# Shaping a minibinder against a DUF669 domain-containing protein

The binder covered a patch of β-strands and neighbouring loops on its target, a DUF669 domain-containing protein. The strands offered backbone groups for hydrogen bonding among polar and nonpolar side chains, while one loop displayed a leucine and a phenylalanine between acidic residues.

Target sequence: MPNFGQFGNATPDTEKERAMVVTGFSDFTDDDFKDKGGLFDPIPKGRYHFVVYDCQTSFTKKDNTLMKTILMDIHHEDGRTTRLTDYLVYKSNQKWKFACFFDAIGLGDALKENGIGGADDPLWTTAVGQEGDFEVDNETSERNGRQTTRNVIKKYYKPER

Starting binder, 63 residues: MTEDEFLDLLFKMGFTNYSFNYASLSDEDKRDAEEFAAQPPEKREEWRDEFERRVRARRARRR

The two are predicted to dock like this:
């Protein structure tokens, strides 16, 4: 049977290139229906090390409340980068999240000593480039009639070292 | 285009909290990202949905 790869590359590093001619298929599973492209696949649940890429000023859509949009990069060992977003909203019931975030990136003592003001507080500039660890999980939802799965930040870890 | 530039374009389109395999992107995908990210912000959700639709369609054709 013809090899559809390029001429002379019948031995690729994947044994999976040895396709057999079949008369049909049976025993389909959910895996068989997955998008094999991988473009929008979430990363596995677990603890990841991140670098703060940017902290951007924005406002909530519901009531136009000041918030910071935090962009954080995971640099995977294989050279890929995953950029995740979280939000720190200037509402009194969100104070705990400011504490957790800044503590995770090594700025907990600075936050405790100085507090933090609005969108232009120098602590936001200091945060860019800092590093920490967070727990990432998956969340599945429906969009445009299609099931999608996104990364979600579940918590920030306190520095241990 | 670099991966960092592409991540910036994806953010401008409103893609957040997705993992992306930059190496699997076609040249057409990259051109669409630039075009869609350049559109006015009030159409952002519409462009995000169309970009995703095109990328998935191209991958389906290649299988």
């Amino acid at each position: 049977m013809p090899n559809f790869g390029q001429f002379g590359n019948a031995t690729p590093d994947t044994e999976k290139e040895r396709a057999m001619v079949v008369t049909g298929f049976s025993d389909f599973t959910d895996d068989d229906f997955k998008d094999k492209g991988g473009l929008f696949d979430p990363i596995p649940k677990g603890r990841y090390h991140f670098v703060v890429y940017d902290c951007q000023t924005s406002f909530t859509k519901k009531d136009n409340t000041l918030m910071k949009t935090i962009l954080m990069d995971i640099h995977h060992e294989d050279g890929r980068t995953t950029r995740l977003t979280d939000y720190l909203v200037y509402k009194s019931n969100q104070k705990w999240k400011f504490a957790c975030f800044f503590d995770a990136i090594g700025l907990g003592d600075a936050l405790k000593e100085n507090g933090i003001g609005g969108a232009d507080d120098p602590l936001w500039t200091t945060a860019v480039g800092q590093e920490g660890d967070f727990e990432v999980d998956n969340e599945t939802s429906e969009r445009n009639g299609r099931q999608t799965t996104r990364n979600v930040i579940k918590k920030y870890y306190k520095p241990e070292r | 285009m670099t991966e960092d530039e592409f991540l910036d374009l994806l953010f401008k389109m409103g893609f957040t909290n997705y993992s992306f395999n930059y190496a699997s992107l076609s040249d057409e995908d990259k051109r669409d990202a630039e075009e869609f990210a350049a559109q006015p912000p009030e159409k952002r959700e519409e462009w995000r949905d169309e970009f995703e639709r095109r990328v998935r369609a191209r991958r389906a054709r290649r299988r």

All structures and binding outcomes here were computed, and none was measured. Each variant made swaps in the working design, the best binder up to that point.

## 1. Positions 3, 7 and 17

With serine in place of Glu3 and Asn17, and aspartate in place of Leu7, predicted binding was reduced. Leu7 had rested against target Thr81 and Arg83, Glu3 had hydrogen-bonded to target Thr81, and Asn17 to target Thr85 and Asn151. No reliable pose emerged, and any of these losses could have mattered.

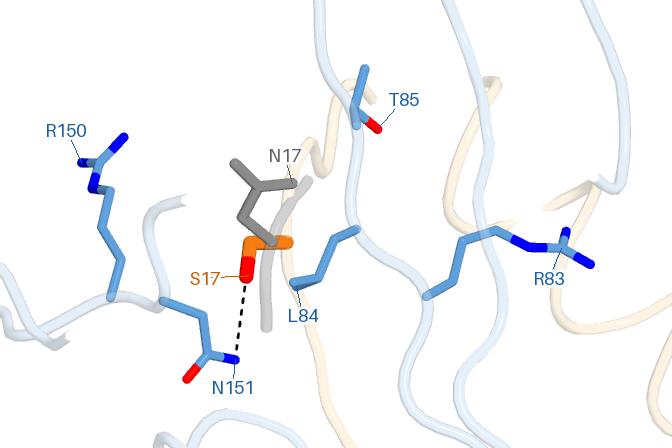
Serine in place of Asn17 near target Thr85 and Asn151, with the old side chain gray, the new one orange and target residues blue. Throughout, dashed lines are the polar contacts of just the one model drawn; some don't hold up in repeat predictions, and the text doesn't count them.

## 2. Positions 4, 19 and 20

Alanine in place of Asp4, threonine in place of Ser19 and valine in place of Phe20 gave a large predicted gain. Thr19 paired its backbone with target Leu39, touched target Arg80 and hydrogen-bonded to target Thr82, while Val20 added backbone pairing with target Thr81. Both β-branched residues favor extended strands, which may have helped. Position 4 lost a salt bridge to target Arg83 but escaped the like charge of target Asp73, and binder Asp8 gained target Tyr53. This became the working design.

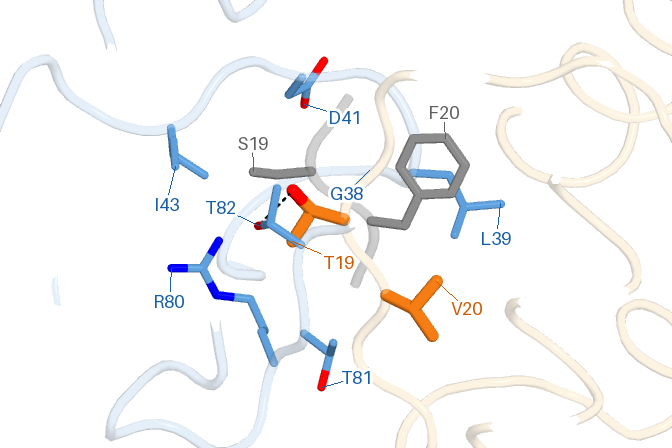
Threonine in place of Ser19 and valine in place of Phe20, near target Leu39, Thr81 and Thr82.

## 3. Positions 8, 19 and 45

Phenylalanine in place of Asp8, histidine in place of Thr19 and aspartate in place of Glu45 made a far poorer predicted binder. It could not be placed with confidence. Phenylalanine could not reproduce Asp8's polar bonds to target Tyr53 and Arg83, histidine may have crowded the threonine site, and Glu45 had formed a salt bridge with target Arg143.

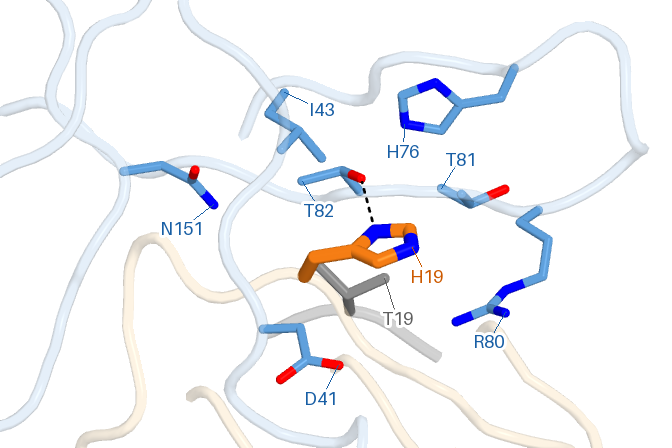
Histidine in place of Thr19, near target Arg80 and Thr82.

## 4. Positions 3, 19 and 59

With aspartate in place of Glu3, serine in place of Thr19 and alanine in place of Arg59, predicted affinity fell sharply. Positions 3 and 19 kept their hydrogen bonds, but serine, lacking threonine's methyl group, no longer nestled against target Arg80 and Thr82. Arg59's salt bridge to target Asp35 also vanished, as did binder Thr16's backbone bonds to target Thr85.

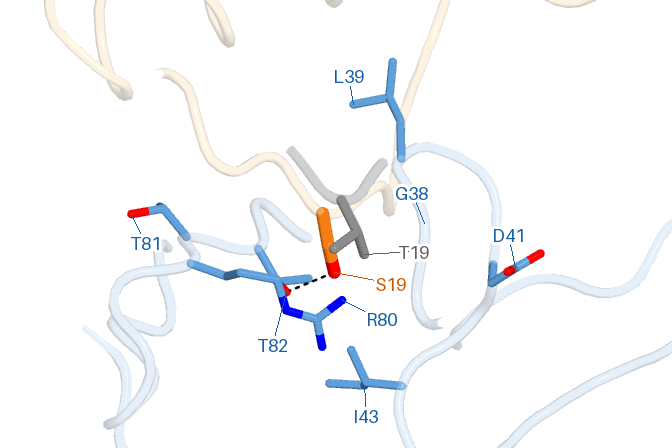
Serine in place of Thr19, near target Leu39, Arg80 and Thr82.

## 5. Positions 18 and 56

Phenylalanine in place of Tyr18 and glutamate in place of Arg56 improved predicted binding. Phe18 kept its backbone pairing with target Arg83 and added contact with target Phe40, plausibly a good partner for a ring without a hydroxyl. Position 56 only grazed the target before and after, though its charge reversal may have contributed. Both swaps were carried forward.

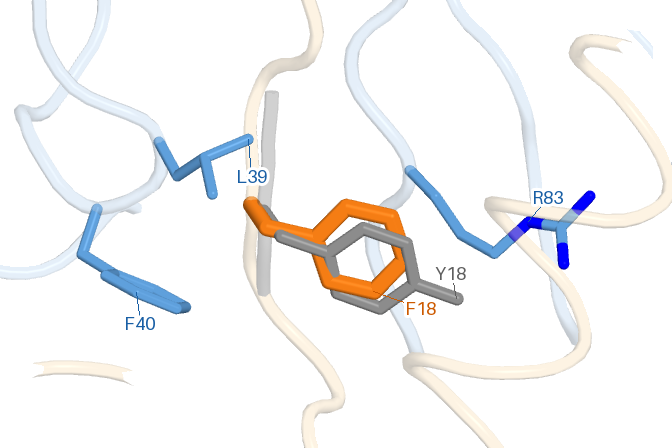
Phenylalanine in place of Tyr18, near target Phe40 and Arg83.

## 6. Positions 15 and 55

Methionine in place of Phe15 and tryptophan in place of Val55 left predicted binding essentially unchanged. Met15 retained target Phe40 and reached target Leu39, which Trp55 touched just as valine had, although binder Val20 lost it. This nonpolar patch seemed to accept different hydrophobic shapes. The swaps were not kept.

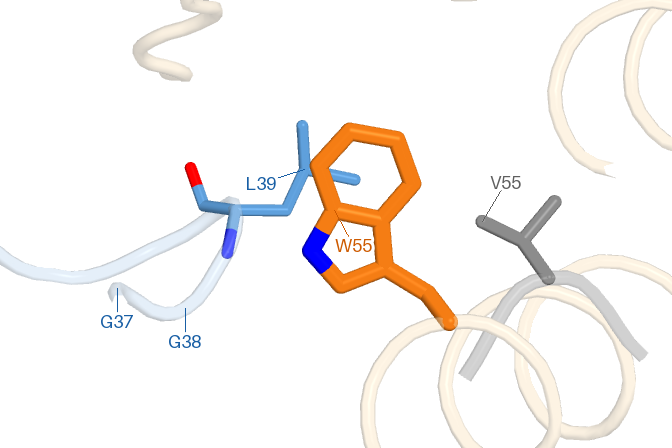
Tryptophan in place of Val55, near target Gly38 and Leu39.

## 7. Positions 7, 18 and 45

Glutamine in place of both Leu7 and Glu45, with tyrosine in place of Phe18, brought a large predicted loss. No dependable pose remained. Tyr18 had been accommodated earlier and Glu45 now only brushed target Arg143, so suspicion fell on putting a polar amide where Leu7 had leaned on target Thr81 and Arg83.

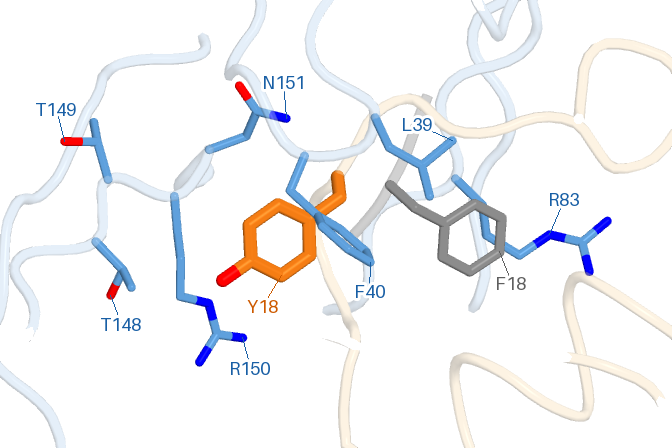
Tyrosine in place of Phe18, near target Phe40, Arg83 and Arg150.

## 8. Positions 3, 59 and 61

The variant with methionine in place of Glu3, lysine in place of Arg59 and tyrosine in place of Arg61 was far inferior by the score. Met3 touched target Thr81 without the former hydrogen bond, position 59 moved from target Gly37 to Gly38, and position 61 still had no lasting partner. The whole binder shifted, obscuring each swap's share.

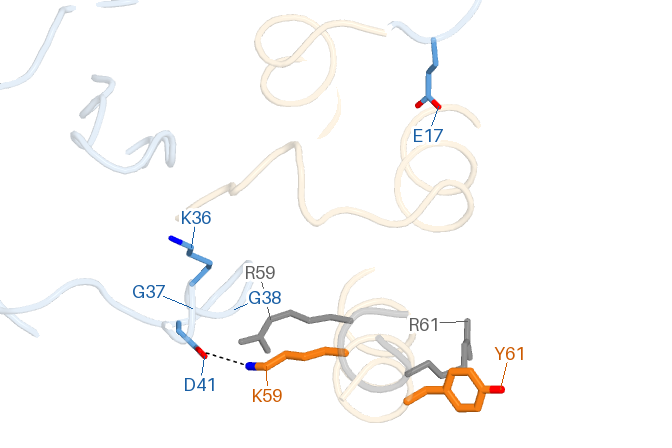
Lysine in place of Arg59 and tyrosine in place of Arg61, with target Gly37 and Gly38.

## 9. Positions 7, 15 and 51

Isoleucine in place of Leu7, tyrosine in place of Phe15 and leucine in place of Phe51 greatly reduced predicted binding. In an altered pose, Ile7 kept target Thr81 but lost target Arg83, perhaps because it branches closer to the backbone. Tyr15 still met target Phe40, while position 51 lost its faint contact with target Leu39.

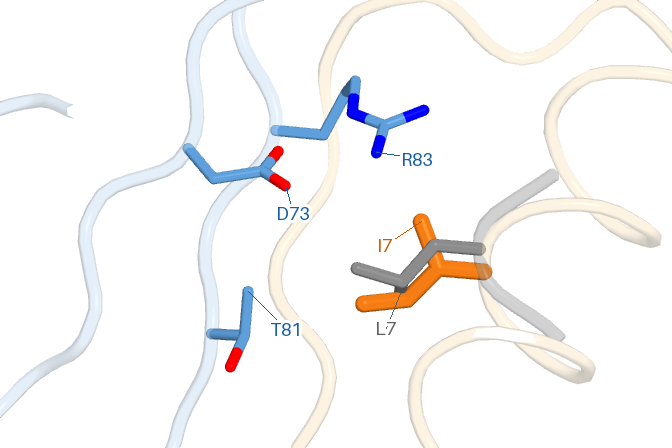
Isoleucine in place of Leu7, near target Thr81 and Arg83.

## 10. Positions 17 and 19

With aspartate in place of Asn17 and alanine in place of Thr19, predicted affinity fell steeply. The pose became uncertain. Aspartate lacks the amide donor that Asn17 could offer target Asn151, and alanine lacks the hydroxyl and bulk that Thr19 presented to target Thr82. Either change could have loosened the binder's strand.

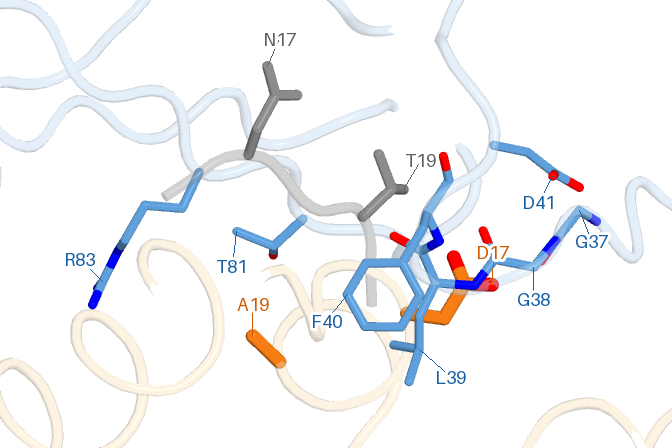
Aspartate in place of Asn17 and alanine in place of Thr19, laid onto the earlier design's pose, with target Leu39, Thr81 and Arg83.

## 11. Positions 11, 49 and 61

Valine in place of Phe11, threonine in place of Asp49 and alanine in place of Arg61 made a better predicted binder. Val11 kept target Leu71 but gave up target Gln56, position 49 lost its salt bridge to target Arg143, and position 61 remained unengaged. These contacts did not explain the gain. All three swaps entered the working design.

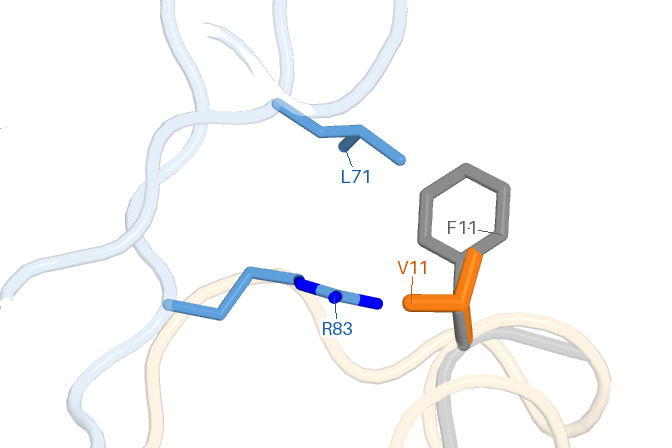
Valine in place of Phe11 near target Leu71 and Arg83, with the old binder laid onto the new pose.

## 12. Positions 18 and 22

Histidine in place of Phe18 and phenylalanine in place of Tyr22 produced a large predicted loss. His18 kept the same partners, target Phe40 and Arg83, and neither residue at 22 held the target. However, binder Thr16 and Asn17 lost contact with target Arg150. The more polar ring may have supported the strand less well.

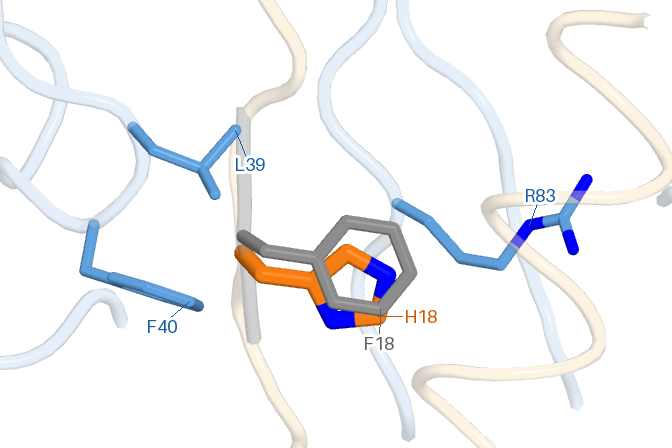
Histidine in place of Phe18, near target Phe40 and Arg83.

## 13. Positions 7, 11 and 51

Isoleucine in place of both Leu7 and Val11, with valine in place of Phe51, was far inferior by the score. No trustworthy pose was found. Leu7 had covered target Thr81 and Arg83, Val11 target Leu71, and Phe51 target Phe40. Since every replacement was hydrophobic, shape and size probably mattered.

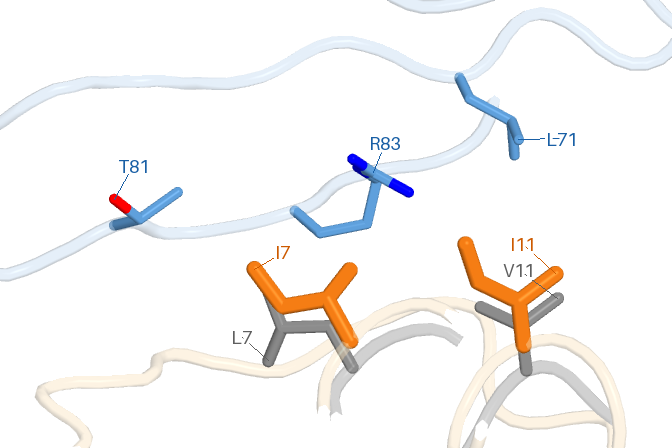
Isoleucine in place of Leu7 and Val11, near target Leu71, Thr81 and Arg83.

## 14. Positions 8, 18 and 19

With glutamine in place of Asp8, aspartate in place of Phe18 and valine in place of Thr19, predicted binding was greatly reduced. The binder's placement was unresolved. The swaps removed a charge facing target Arg83, a ring against target Phe40 and a hydroxyl beside target Thr82, each a plausible cause.

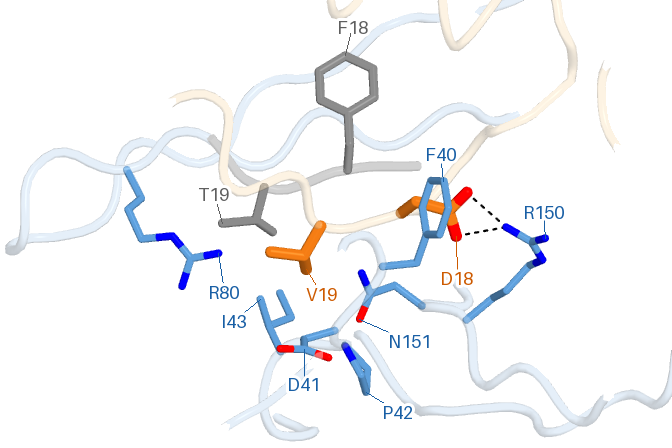
Valine in place of Thr19 and aspartate in place of Phe18, near target Phe40, Asp41 and Arg80.

## 15. Positions 11, 22 and 59

Tyrosine in place of Val11, histidine in place of Tyr22 and asparagine in place of Arg59 gave a much poorer predicted binder. Tyr11 added a hydrogen bond to target Gln56, and His22 skimmed target Phe7. Yet the binder moved, its Thr16 and Asn17 left target Arg150, and its positions 59 and 63 lost salt bridges to target Asp35. These losses apparently outweighed the additions.

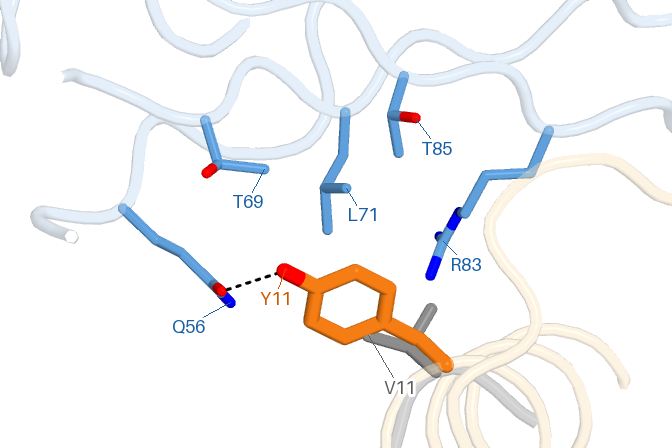
Tyrosine in place of Val11 near target Gln56 and Leu71, with the old binder laid onto the new pose.

## 16. Positions 3, 6 and 8

With arginine in place of Glu3, asparagine in place of Phe6 and serine in place of Asp8, predicted affinity fell a long way. No convincing pose appeared. Glu3 had bonded to target Thr81 and Asp8 to target Tyr53 and Arg83, so a less acidic helix may have suited this surface poorly. Phe6 had no regular target partner but might have supported the binder's fold.

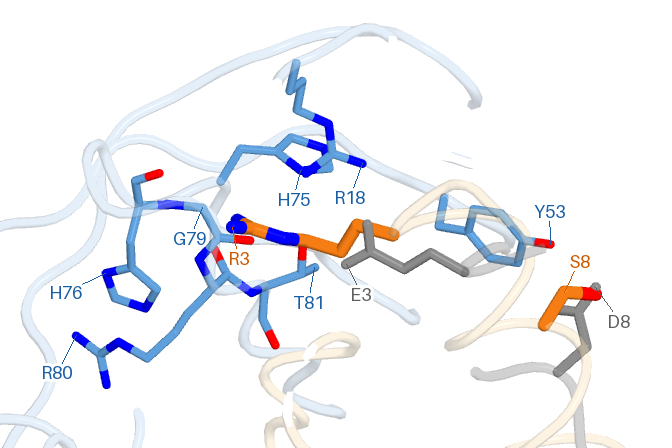
Arginine in place of Glu3 and serine in place of Asp8, laid onto the earlier design's pose, near target Tyr53 and Thr81.

## 17. Positions 6, 23 and 59

Leucine in place of Phe6, serine in place of Ala23 and isoleucine in place of Arg59 caused a large predicted loss. Of these positions, only 59 had engaged the target, through target Asp35, Gly37 and Gly38. Isoleucine lost those contacts and the binder settled differently, suggesting an anchoring role for arginine, though effects within the binder remained possible.

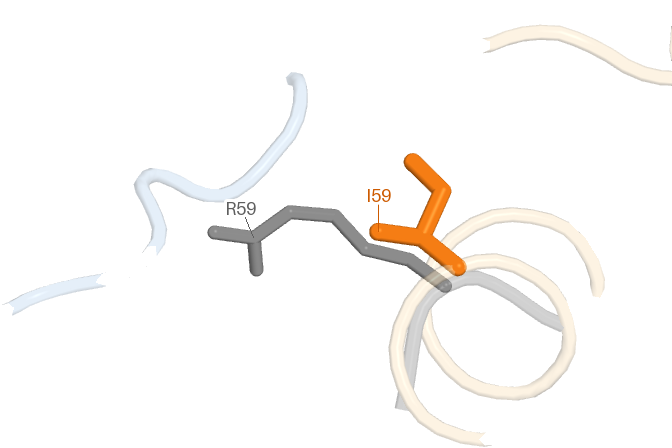
Isoleucine in place of Arg59, with the old binder laid onto the new pose.

## What the target wanted from a binder

Variant 11 was the best overall, a far better predicted binder than the start. It combined the swaps of variants 2, 5 and 11.

Final sequence: MTEAEFLDLLVKMGFTNFTVNYASLSDEDKRDAEEFAAQPPEKREEWRTEFERRVEARRAARR

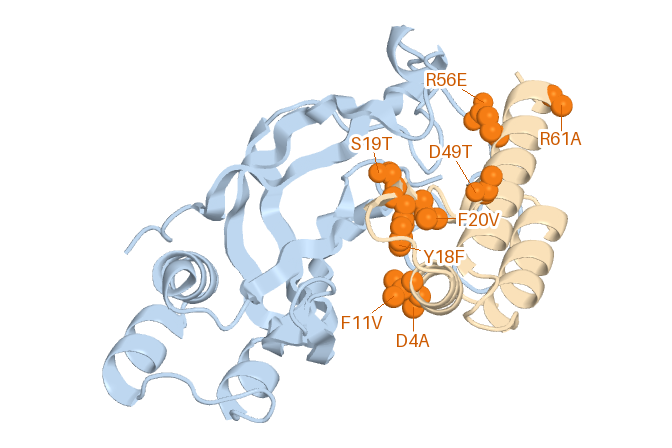
The final complex, with the target pale blue, the binder pale orange and side chains that differ from the start as orange spheres.

The predictions favored an extended binder segment, Thr16 to Val20, whose backbone paired with target Thr85, Arg83, Leu39 and Thr81. Its preferred side chains were an amide at 17 for target Asn151, a nonpolar ring at 18 for target Phe40, threonine's methyl and hydroxyl at 19 for target Arg80 and Thr82, and a compact valine at 20.

On the binder's first helix, they favored Glu3 by target Thr81, Leu7 across target Thr81 and Arg83, Asp8 by target Tyr53 and Arg83, and a small hydrophobic residue at 11 against target Leu71. Binder positions 15, 51 and 55 covered target Leu39 and Phe40 with nonpolar groups, with some latitude at 15 and 55, while binder Arg59 and Arg63 supplied positive charge for target Asp35.

Because swaps always came in groups, these preferences remained inferences. The predictions argued against replacing binder Leu7, Asp8, Asn17, Thr19 or Arg59, even with similar residues, and against shrinking Phe51 or making position 18 more polar.